# Reading a minibinder interface with a winged helix-turn-helix regulator

How can a small helical protein grip a surface rich in positive charge and polar groups, with only scattered nonpolar side chains? That is the problem posed by this site on a bacterial winged helix-turn-helix transcriptional regulator.

Target sequence: MTNESPECQDIHAHGGNIRTIEGVSDATLEKAARIFRALGDPARLRILTVLSQGEACVSELATKDQLSTVSQRLRVLHSEDIVRRKRNGKHIIYSLADRHVVEMILNALDHAGETPPAE

Starting binder, 64 residues: SNIAEQIIDYAYQLFERVRAIRRAARRAAGGGGDDDDDDEDEDIDLQVSIMDIAYPIINYLQSQ

Folding the sequences together gives this model.
């Protein structure tokens, strides 16, 4: 008891749910994991980097890849609610789904591009 | 002017024809408001489905 406790050994129970996350369902955790898995692909991140600068159609995103390949990547991103779509004539215009997604992408890119900090 | 643009234009014309047929079918079945809403997921899904057919054809033809 004097200098270390491998676990919280307090007599006081912390509301009966120690070691659990209140209000976060298993379904929410699973969806979050799928989102991070969808983001864990450099080819998809390239698309998202372009979309962080503004909306685009498949043709604008497929400058270095085949149209069908880019469309397939966008389908995965859309199925996980990472991008949204709208019609504009003969083109489908893609954008990042919301500002939370924009911030997540920009933060990940900023962190990955940082010189290792002194602090 | 190029084959990719021609195929995309044809795919769009097909989409518009299918969309018109679906709207007419909904109207014949007594469906409600039949607006041209660009945010409607059904129209978006249809156009994407047609483009998913068109894109591999374009890729194949450009690889010849």
């Amino acid at each position: 008891m004097t200098n270390e406790s491998p676990e919280c050994q307090d007599i006081h129970a912390h509301g009966g749910n120690i070691r659990t996350i209140e209000g976060v369902s298993d379904a929410t955790l699973e969806k979050a994991a799928r989102i991070f898995r969808a983001l864990g692909d450099p080819a998809r991140l390239r698309i998202l980097t372009v979309l962080s600068q503004g909306e685009a159609c498949v043709s604008e995103l497929a400058t270095k890849d085949q149209l069908s390949t880019v469309s397939q990547r966008l389908r995965v991103l859309h199925s996980e609610d990472i991008v949204r779509r709208k019609r504009n004539g003969k083109h489908i215009i893609y954008s990042l789904a919301d500002r939370h997604v924009v911030e997540m992408i920009l933060n990940a890119l900023d962190h990955a591009g940082e010189t290792p900090p002194a602090e | 002017s190029n084959i990719a643009e021609q195929i995309i234009d044809y795919a769009y014309q097909l989409f518009e024809r299918v969309r018109a047929i679906r709207r007419a079918a909904r109207r014949a079945a007594g469906g409600g408001g039949d607006d041209d809403d660009d945010d409607e997921d059904e129209d978006i899904d249809l156009q994407v489905s047609i483009m998913d057919i068109a894109y591999p054809i374009i890729n194949y033809l450009q690889s010849q």

All structures here are computed models, and all binding outcomes are predictions rather than measurements. Each trial makes substitutions in the template, the best binder so far, and is compared with it.

## Helix 2 and its partners on helix 1

Problem: Trial 1 makes D52E and Y55L in binder helix 2. What happens?

Solution: The modelled interface deteriorates sharply, and the binder's placement becomes uncertain. In the template, Asp52 hydrogen-bonds to target Ser71 and forms a salt bridge with Arg75, while Tyr55 rests against target Val58, Leu67, Ser68 and Ser71. A longer acid or the missing ring could each spoil that fit.

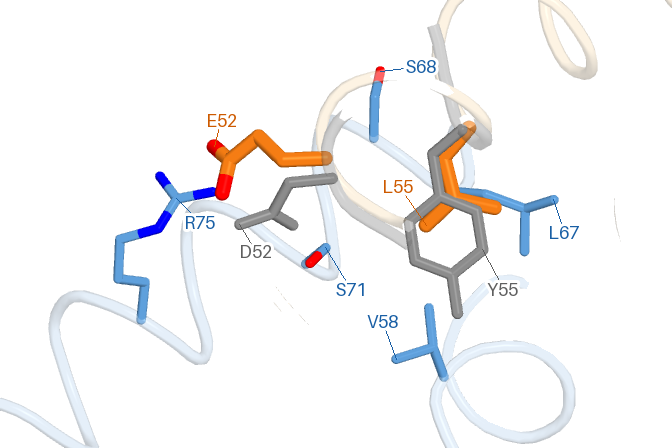
D52E and Y55L are overlaid on the template's pose, with old side chains gray, new ones orange, and target Val58, Leu67, Ser68, Ser71 and Arg75 blue. The close-ups each come from a single predicted structure, whose polar contacts are dashed; only those that persist from model to model count as bonds in the text.

Problem: Trial 2 tests P56A alone, also in helix 2. How does it fare?

Solution: It is predicted to be very harmful, with no reliable pose. Pro56 lies against target Ser68. Alanine usually suits helices better, so proline's ring or its effect on backbone shape may matter here.

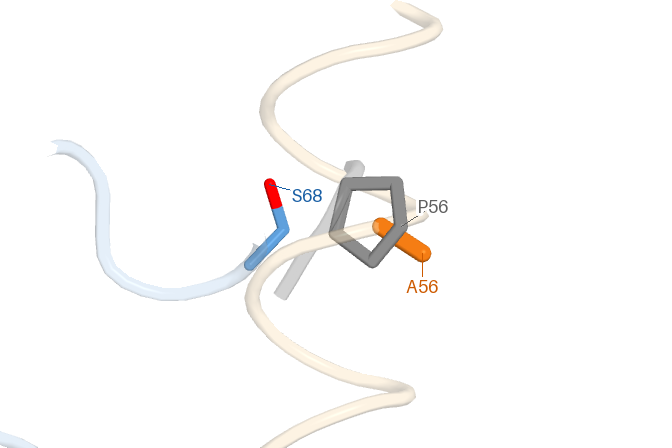
P56A is overlaid on the template's pose beside target Ser68.

Problem: Trial 3 pairs Y12F in helix 1 with Y55R. What follows?

Solution: The pair is predicted to diminish binding greatly, and no dependable complex emerges. Binder Tyr12, which touches target Gly89 and Lys90, loses only its hydroxyl. Arg55 puts a flexible cation where a ring met target Val58 and Leu67, a plausible but unisolated cause.

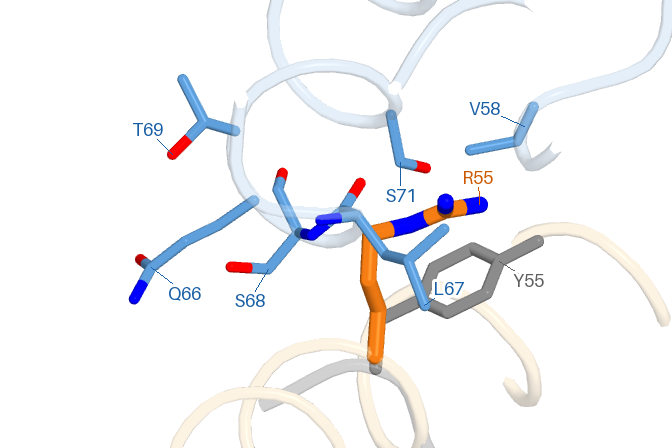
Y55R is overlaid on the template's pose near target Val58, Leu67, Ser68 and Ser71.

Problem: Trial 4 combines R19V in helix 1 with Q47E in helix 2. What is the effect?

Solution: The modelled interface deteriorates severely, leaving the pose unresolved. Valine removes a like-charge approach to target Arg87. Gln47, however, contacts target Arg87 and Ile92 and hydrogen-bonds to the backbone of Gly89 and Lys90. Glutamate lacks its amide donor, which may outweigh any electrostatic relief.

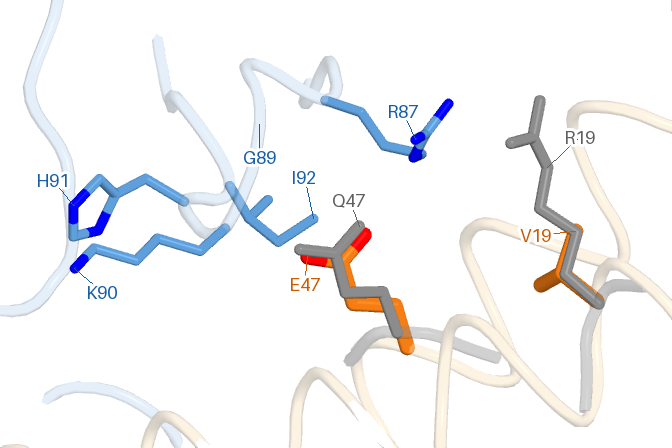
Q47E and R19V are overlaid on the template's pose near target Arg87, Gly89, Lys90 and Ile92.

Problem: Trial 5 introduces V48Q and D52F in helix 2. What results?

Solution: Together they are predicted to be strongly harmful, with no trustworthy placement. Glutamine makes polar a position that nestles against target Arg85 and Ile92. Phenylalanine cannot reproduce Asp52's bonds to target Ser71 and Arg75.

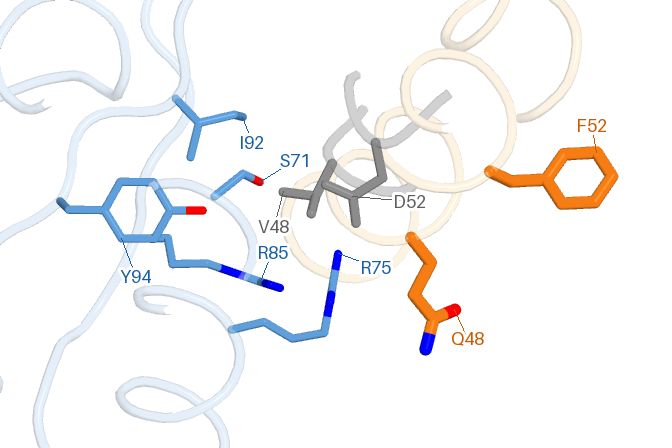
V48Q and D52F are overlaid on the template's pose near target Ser71, Arg75, Arg85 and Ile92.

Problem: How does helix 2 respond to D41Y and Y55Q in trial 6?

Solution: The modelled interface deteriorates badly, and the docking is uncertain. Binder Asp41 only grazes target Arg85, whereas Tyr55 covers a broad patch. Losing the ring seems the likelier cause, though the pair cannot establish that.

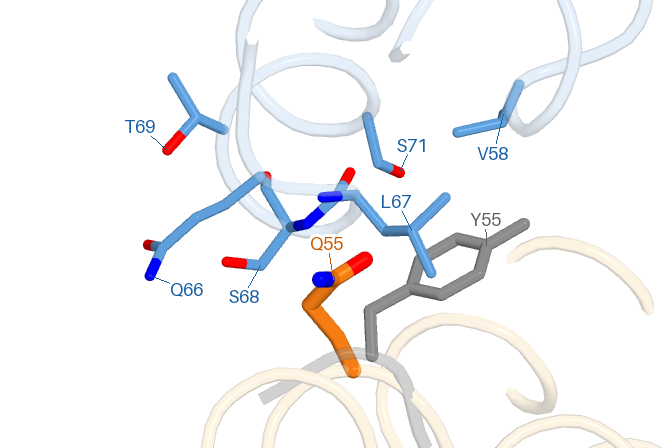
Y55Q is overlaid on the template's pose near target Val58, Leu67, Ser68 and Ser71.

Problem: Trial 7 makes Y12D and Y55W, one on each helix. What is expected?

Solution: This is predicted to diminish binding steeply, without a settled pose. Aspartate could attract target Lys90 but gives up Tyr12's packing surface. Tryptophan stays aromatic yet may be too bulky beside target Val58 and Leu67.

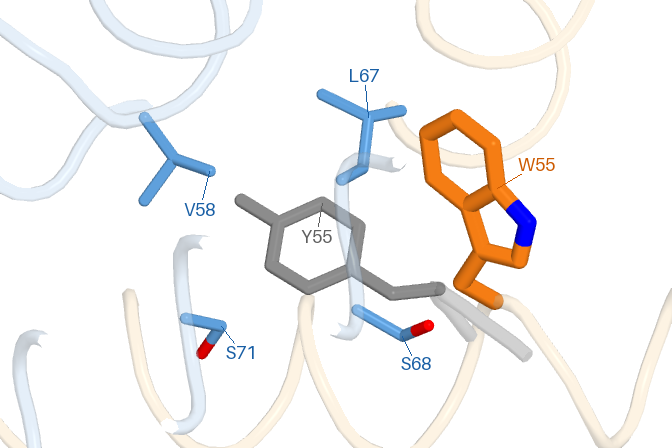
Y55W is overlaid on the template's pose near target Val58, Leu67, Ser68 and Ser71.

## Helix 1 and the target's loop

Problem: Trial 8 changes helix 1 with Y12E and R19Q. What happens?

Solution: The modelled interface deteriorates drastically, and no pose is convincing. Both substitutions look electrostatically suitable near target Lys90 and Arg87, so charge matching alone seems insufficient. Losing the ring against target Gly89 and Lys90 may contribute.

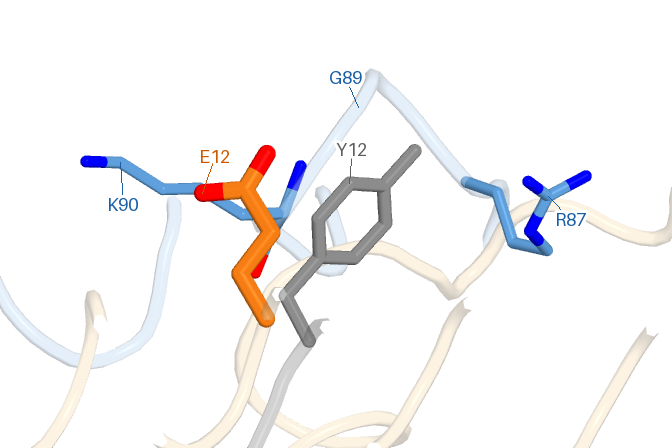
Y12E is overlaid on the template's pose near target Arg87, Gly89 and Lys90.

Problem: Trial 9 applies D9E and E16R to the same helix. How do they fare?

Solution: They are predicted to be highly harmful, leaving the binder's position in doubt. Glutamate lengthens the acid that pairs with target Lys90. Binder Glu16 only brushes target Arg87, but reversing its charge could introduce repulsion.

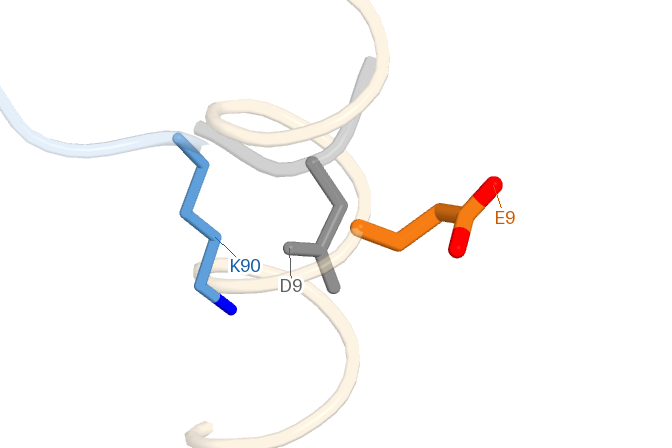
D9E is overlaid on the template's pose beside target Lys90.

## Packing along helix 2

Problem: What do I44W and Y55I do in trial 10?

Solution: They are predicted to diminish binding severely, with no credible pose. Binder Ile44 fits against target Arg85 and Arg87, where tryptophan may crowd the strand. Isoleucine at 55 remains nonpolar but lacks tyrosine's reach across the target's helical patch.

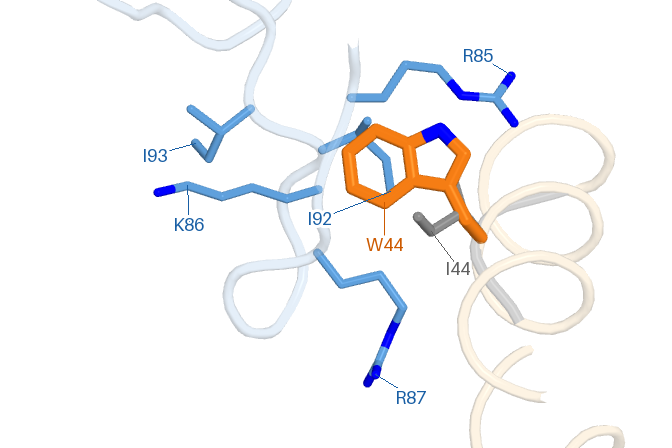
I44W is overlaid on the template's pose near target Arg85, Arg87 and Ile92.

Problem: Trial 11 couples I44V with V48Y. What is the outcome?

Solution: The modelled interface deteriorates heavily, and the placement is unreliable. One side chain shrinks beside target Arg85 and Arg87 while the other grows beside Arg85 and Ile92. A gap, crowding or both could be responsible.

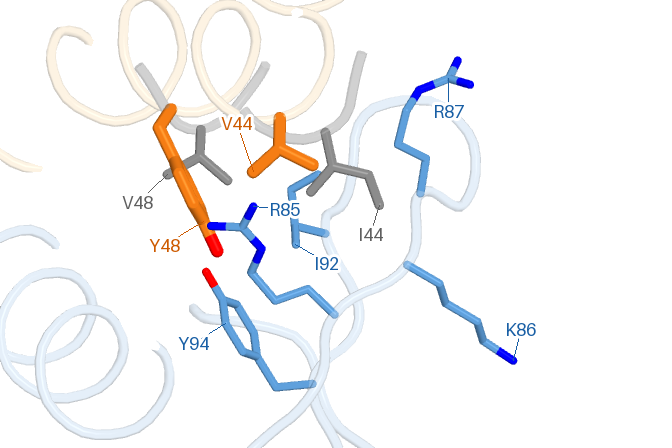
V48Y and I44V are overlaid on the template's pose near target Arg85, Arg87 and Ile92.

Problem: Trial 12 makes Y55M alone. What changes?

Solution: The substitution is predicted to be very harmful. Methionine still touches target Val58, Leu67 and Ser68 but loses Ser71. Alongside the other replacements at 55, this suggests that tyrosine's particular size and rigid shape matter.

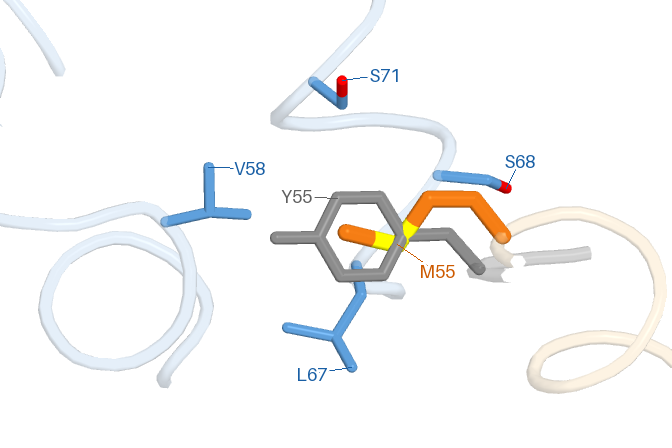
Y55M is shown with target Val58, Leu67, Ser68 and Ser71.

Problem: Trial 13 joins Y12W on helix 1 to Y55Q. What follows?

Solution: The modelled interface deteriorates greatly, with an uncertain pose. Tryptophan enlarges the ring facing target Gly89 and Lys90, while glutamine removes the one facing Val58 and Leu67. The recurrence of Y55Q casts suspicion on it without clearing Y12W.

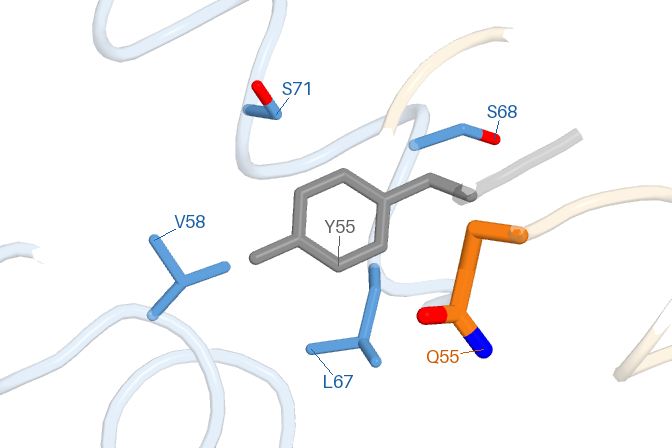
Y55Q is shown with target Val58, Leu67, Ser68 and Ser71.

## Polar positions around the interface

Problem: Trial 14 makes Y10L in helix 1 and S49E in helix 2. What results?

Solution: The pair is predicted to boost binding and becomes the template. Neither original residue has a lasting target contact, nor does Leu10, but Glu49 forms a salt bridge with target Arg75. That plausibly explains the gain, although Leu10 could contribute indirectly.

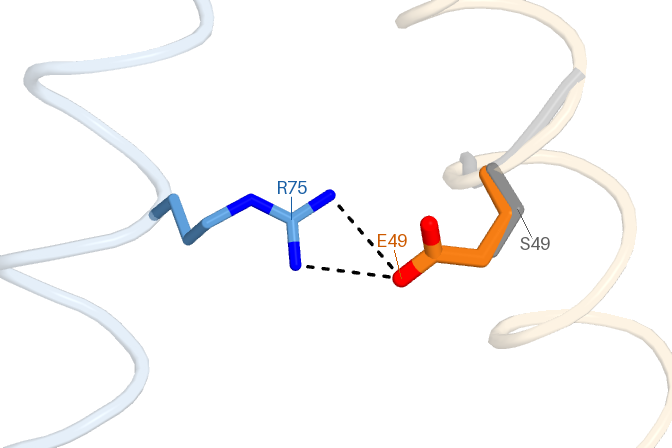
S49E is shown with target Arg75.

Problem: Trial 15 tries Y12N and Q47Y, one on each helix. How do they fare?

Solution: They are predicted to be severely harmful, and the pose is no longer dependable. Gln47 in this template hydrogen-bonds to target Arg87 as well as the Gly89 and Lys90 backbone, a network tyrosine is unlikely to reproduce. Asn12 also gives up the ring against that loop.

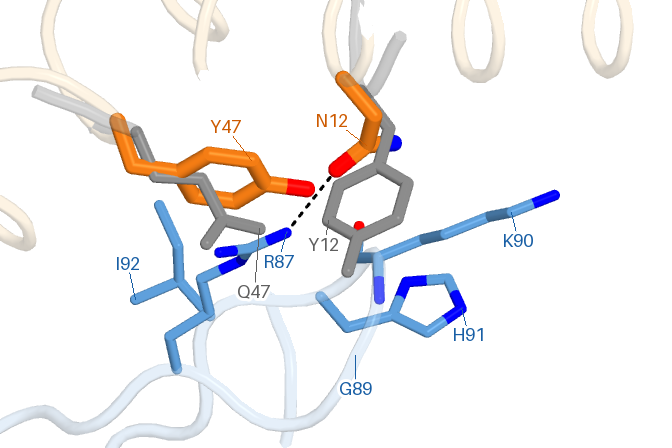
Q47Y and Y12N are shown with target Arg87, Gly89, Lys90 and Ile92.

Problem: Trial 16 places D45Q and N59H in helix 2. What is the effect?

Solution: The pair is predicted to be harmless but brings no clear gain, so the template stays. The salt bridge from position 45 to target Arg85 becomes a hydrogen bond. His59 still touches target Gln66 and hydrogen-bonds to it instead of Ser68. Elsewhere, binder Glu49 loses its bridge to target Arg75, and Gln47 merely rests against target Arg87. Gains and losses may cancel.

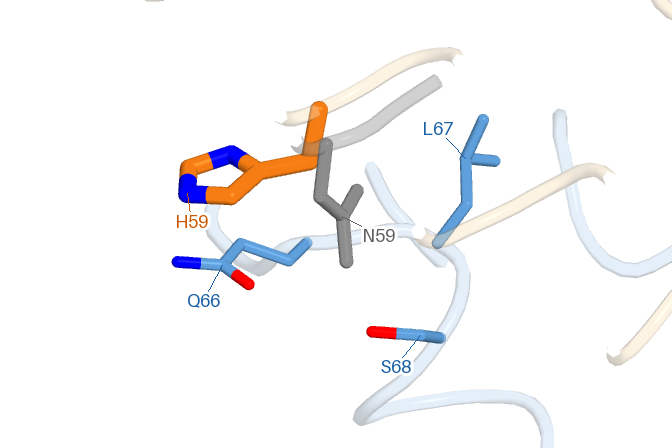
N59H is shown with target Gln66, Leu67 and Ser68.

Problem: What does N59D do alone in trial 17?

Solution: The modelled interface improves, and the substitution is carried forward. Asp59 keeps asparagine's contact with target Gln66 and hydrogen bond to Ser68, adding packing on Leu67 and hydrogen bonds to the Leu67 and Ser68 backbone. Its carboxylate probably caps exposed amide groups at the start of that target helix.

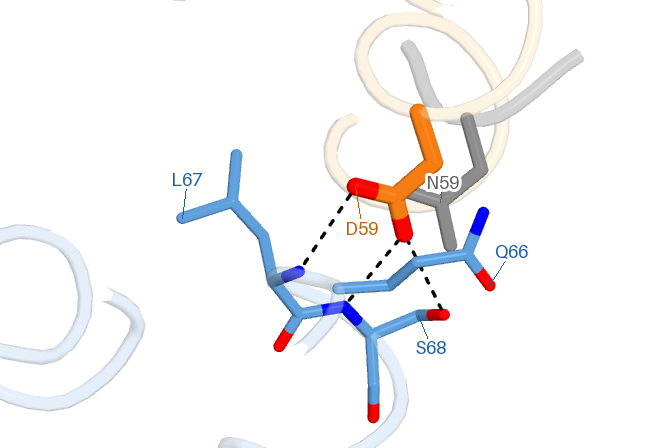
N59D is shown with target Gln66, Leu67 and Ser68.

## What the target wants

The best design carries Y10L, S49E and N59D. Its modelled interface is confident and much improved over the start.

Final binder: SNIAEQIIDLAYQLFERVRAIRRAARRAAGGGGDDDDDDEDEDIDLQVEIMDIAYPIIDYLQSQ

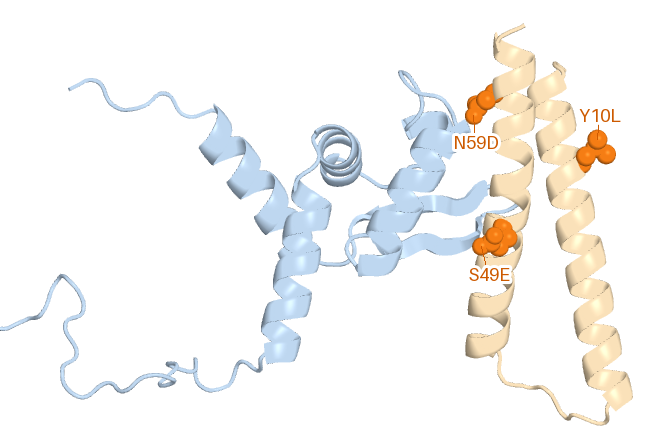
The final complex shows the target in pale blue, the binder in pale orange, and side chains that differ from the start as orange spheres.

The predictions favor binder acids around the target's positive charges: Asp9 at Lys90, Glu40 at Arg87, Asp45 at Arg85, and Glu49 and Asp52 at Arg75. They also favor a short acid at 59 for the target's Leu67 and Ser68 backbone.

Between these sit shape-matched binder residues: Tyr55 and Pro56 on the target's helical patch, Ile44 and Val48 on its strands, and Tyr12 and the amide of Gln47 at its loop. Evidence for keeping Tyr55 and Pro56 includes single substitutions, while for the others it comes only from pairs. The predictions argue against resizing these residues or trading their packing and hydrogen bonds for charge, and favor adding polar contacts around them.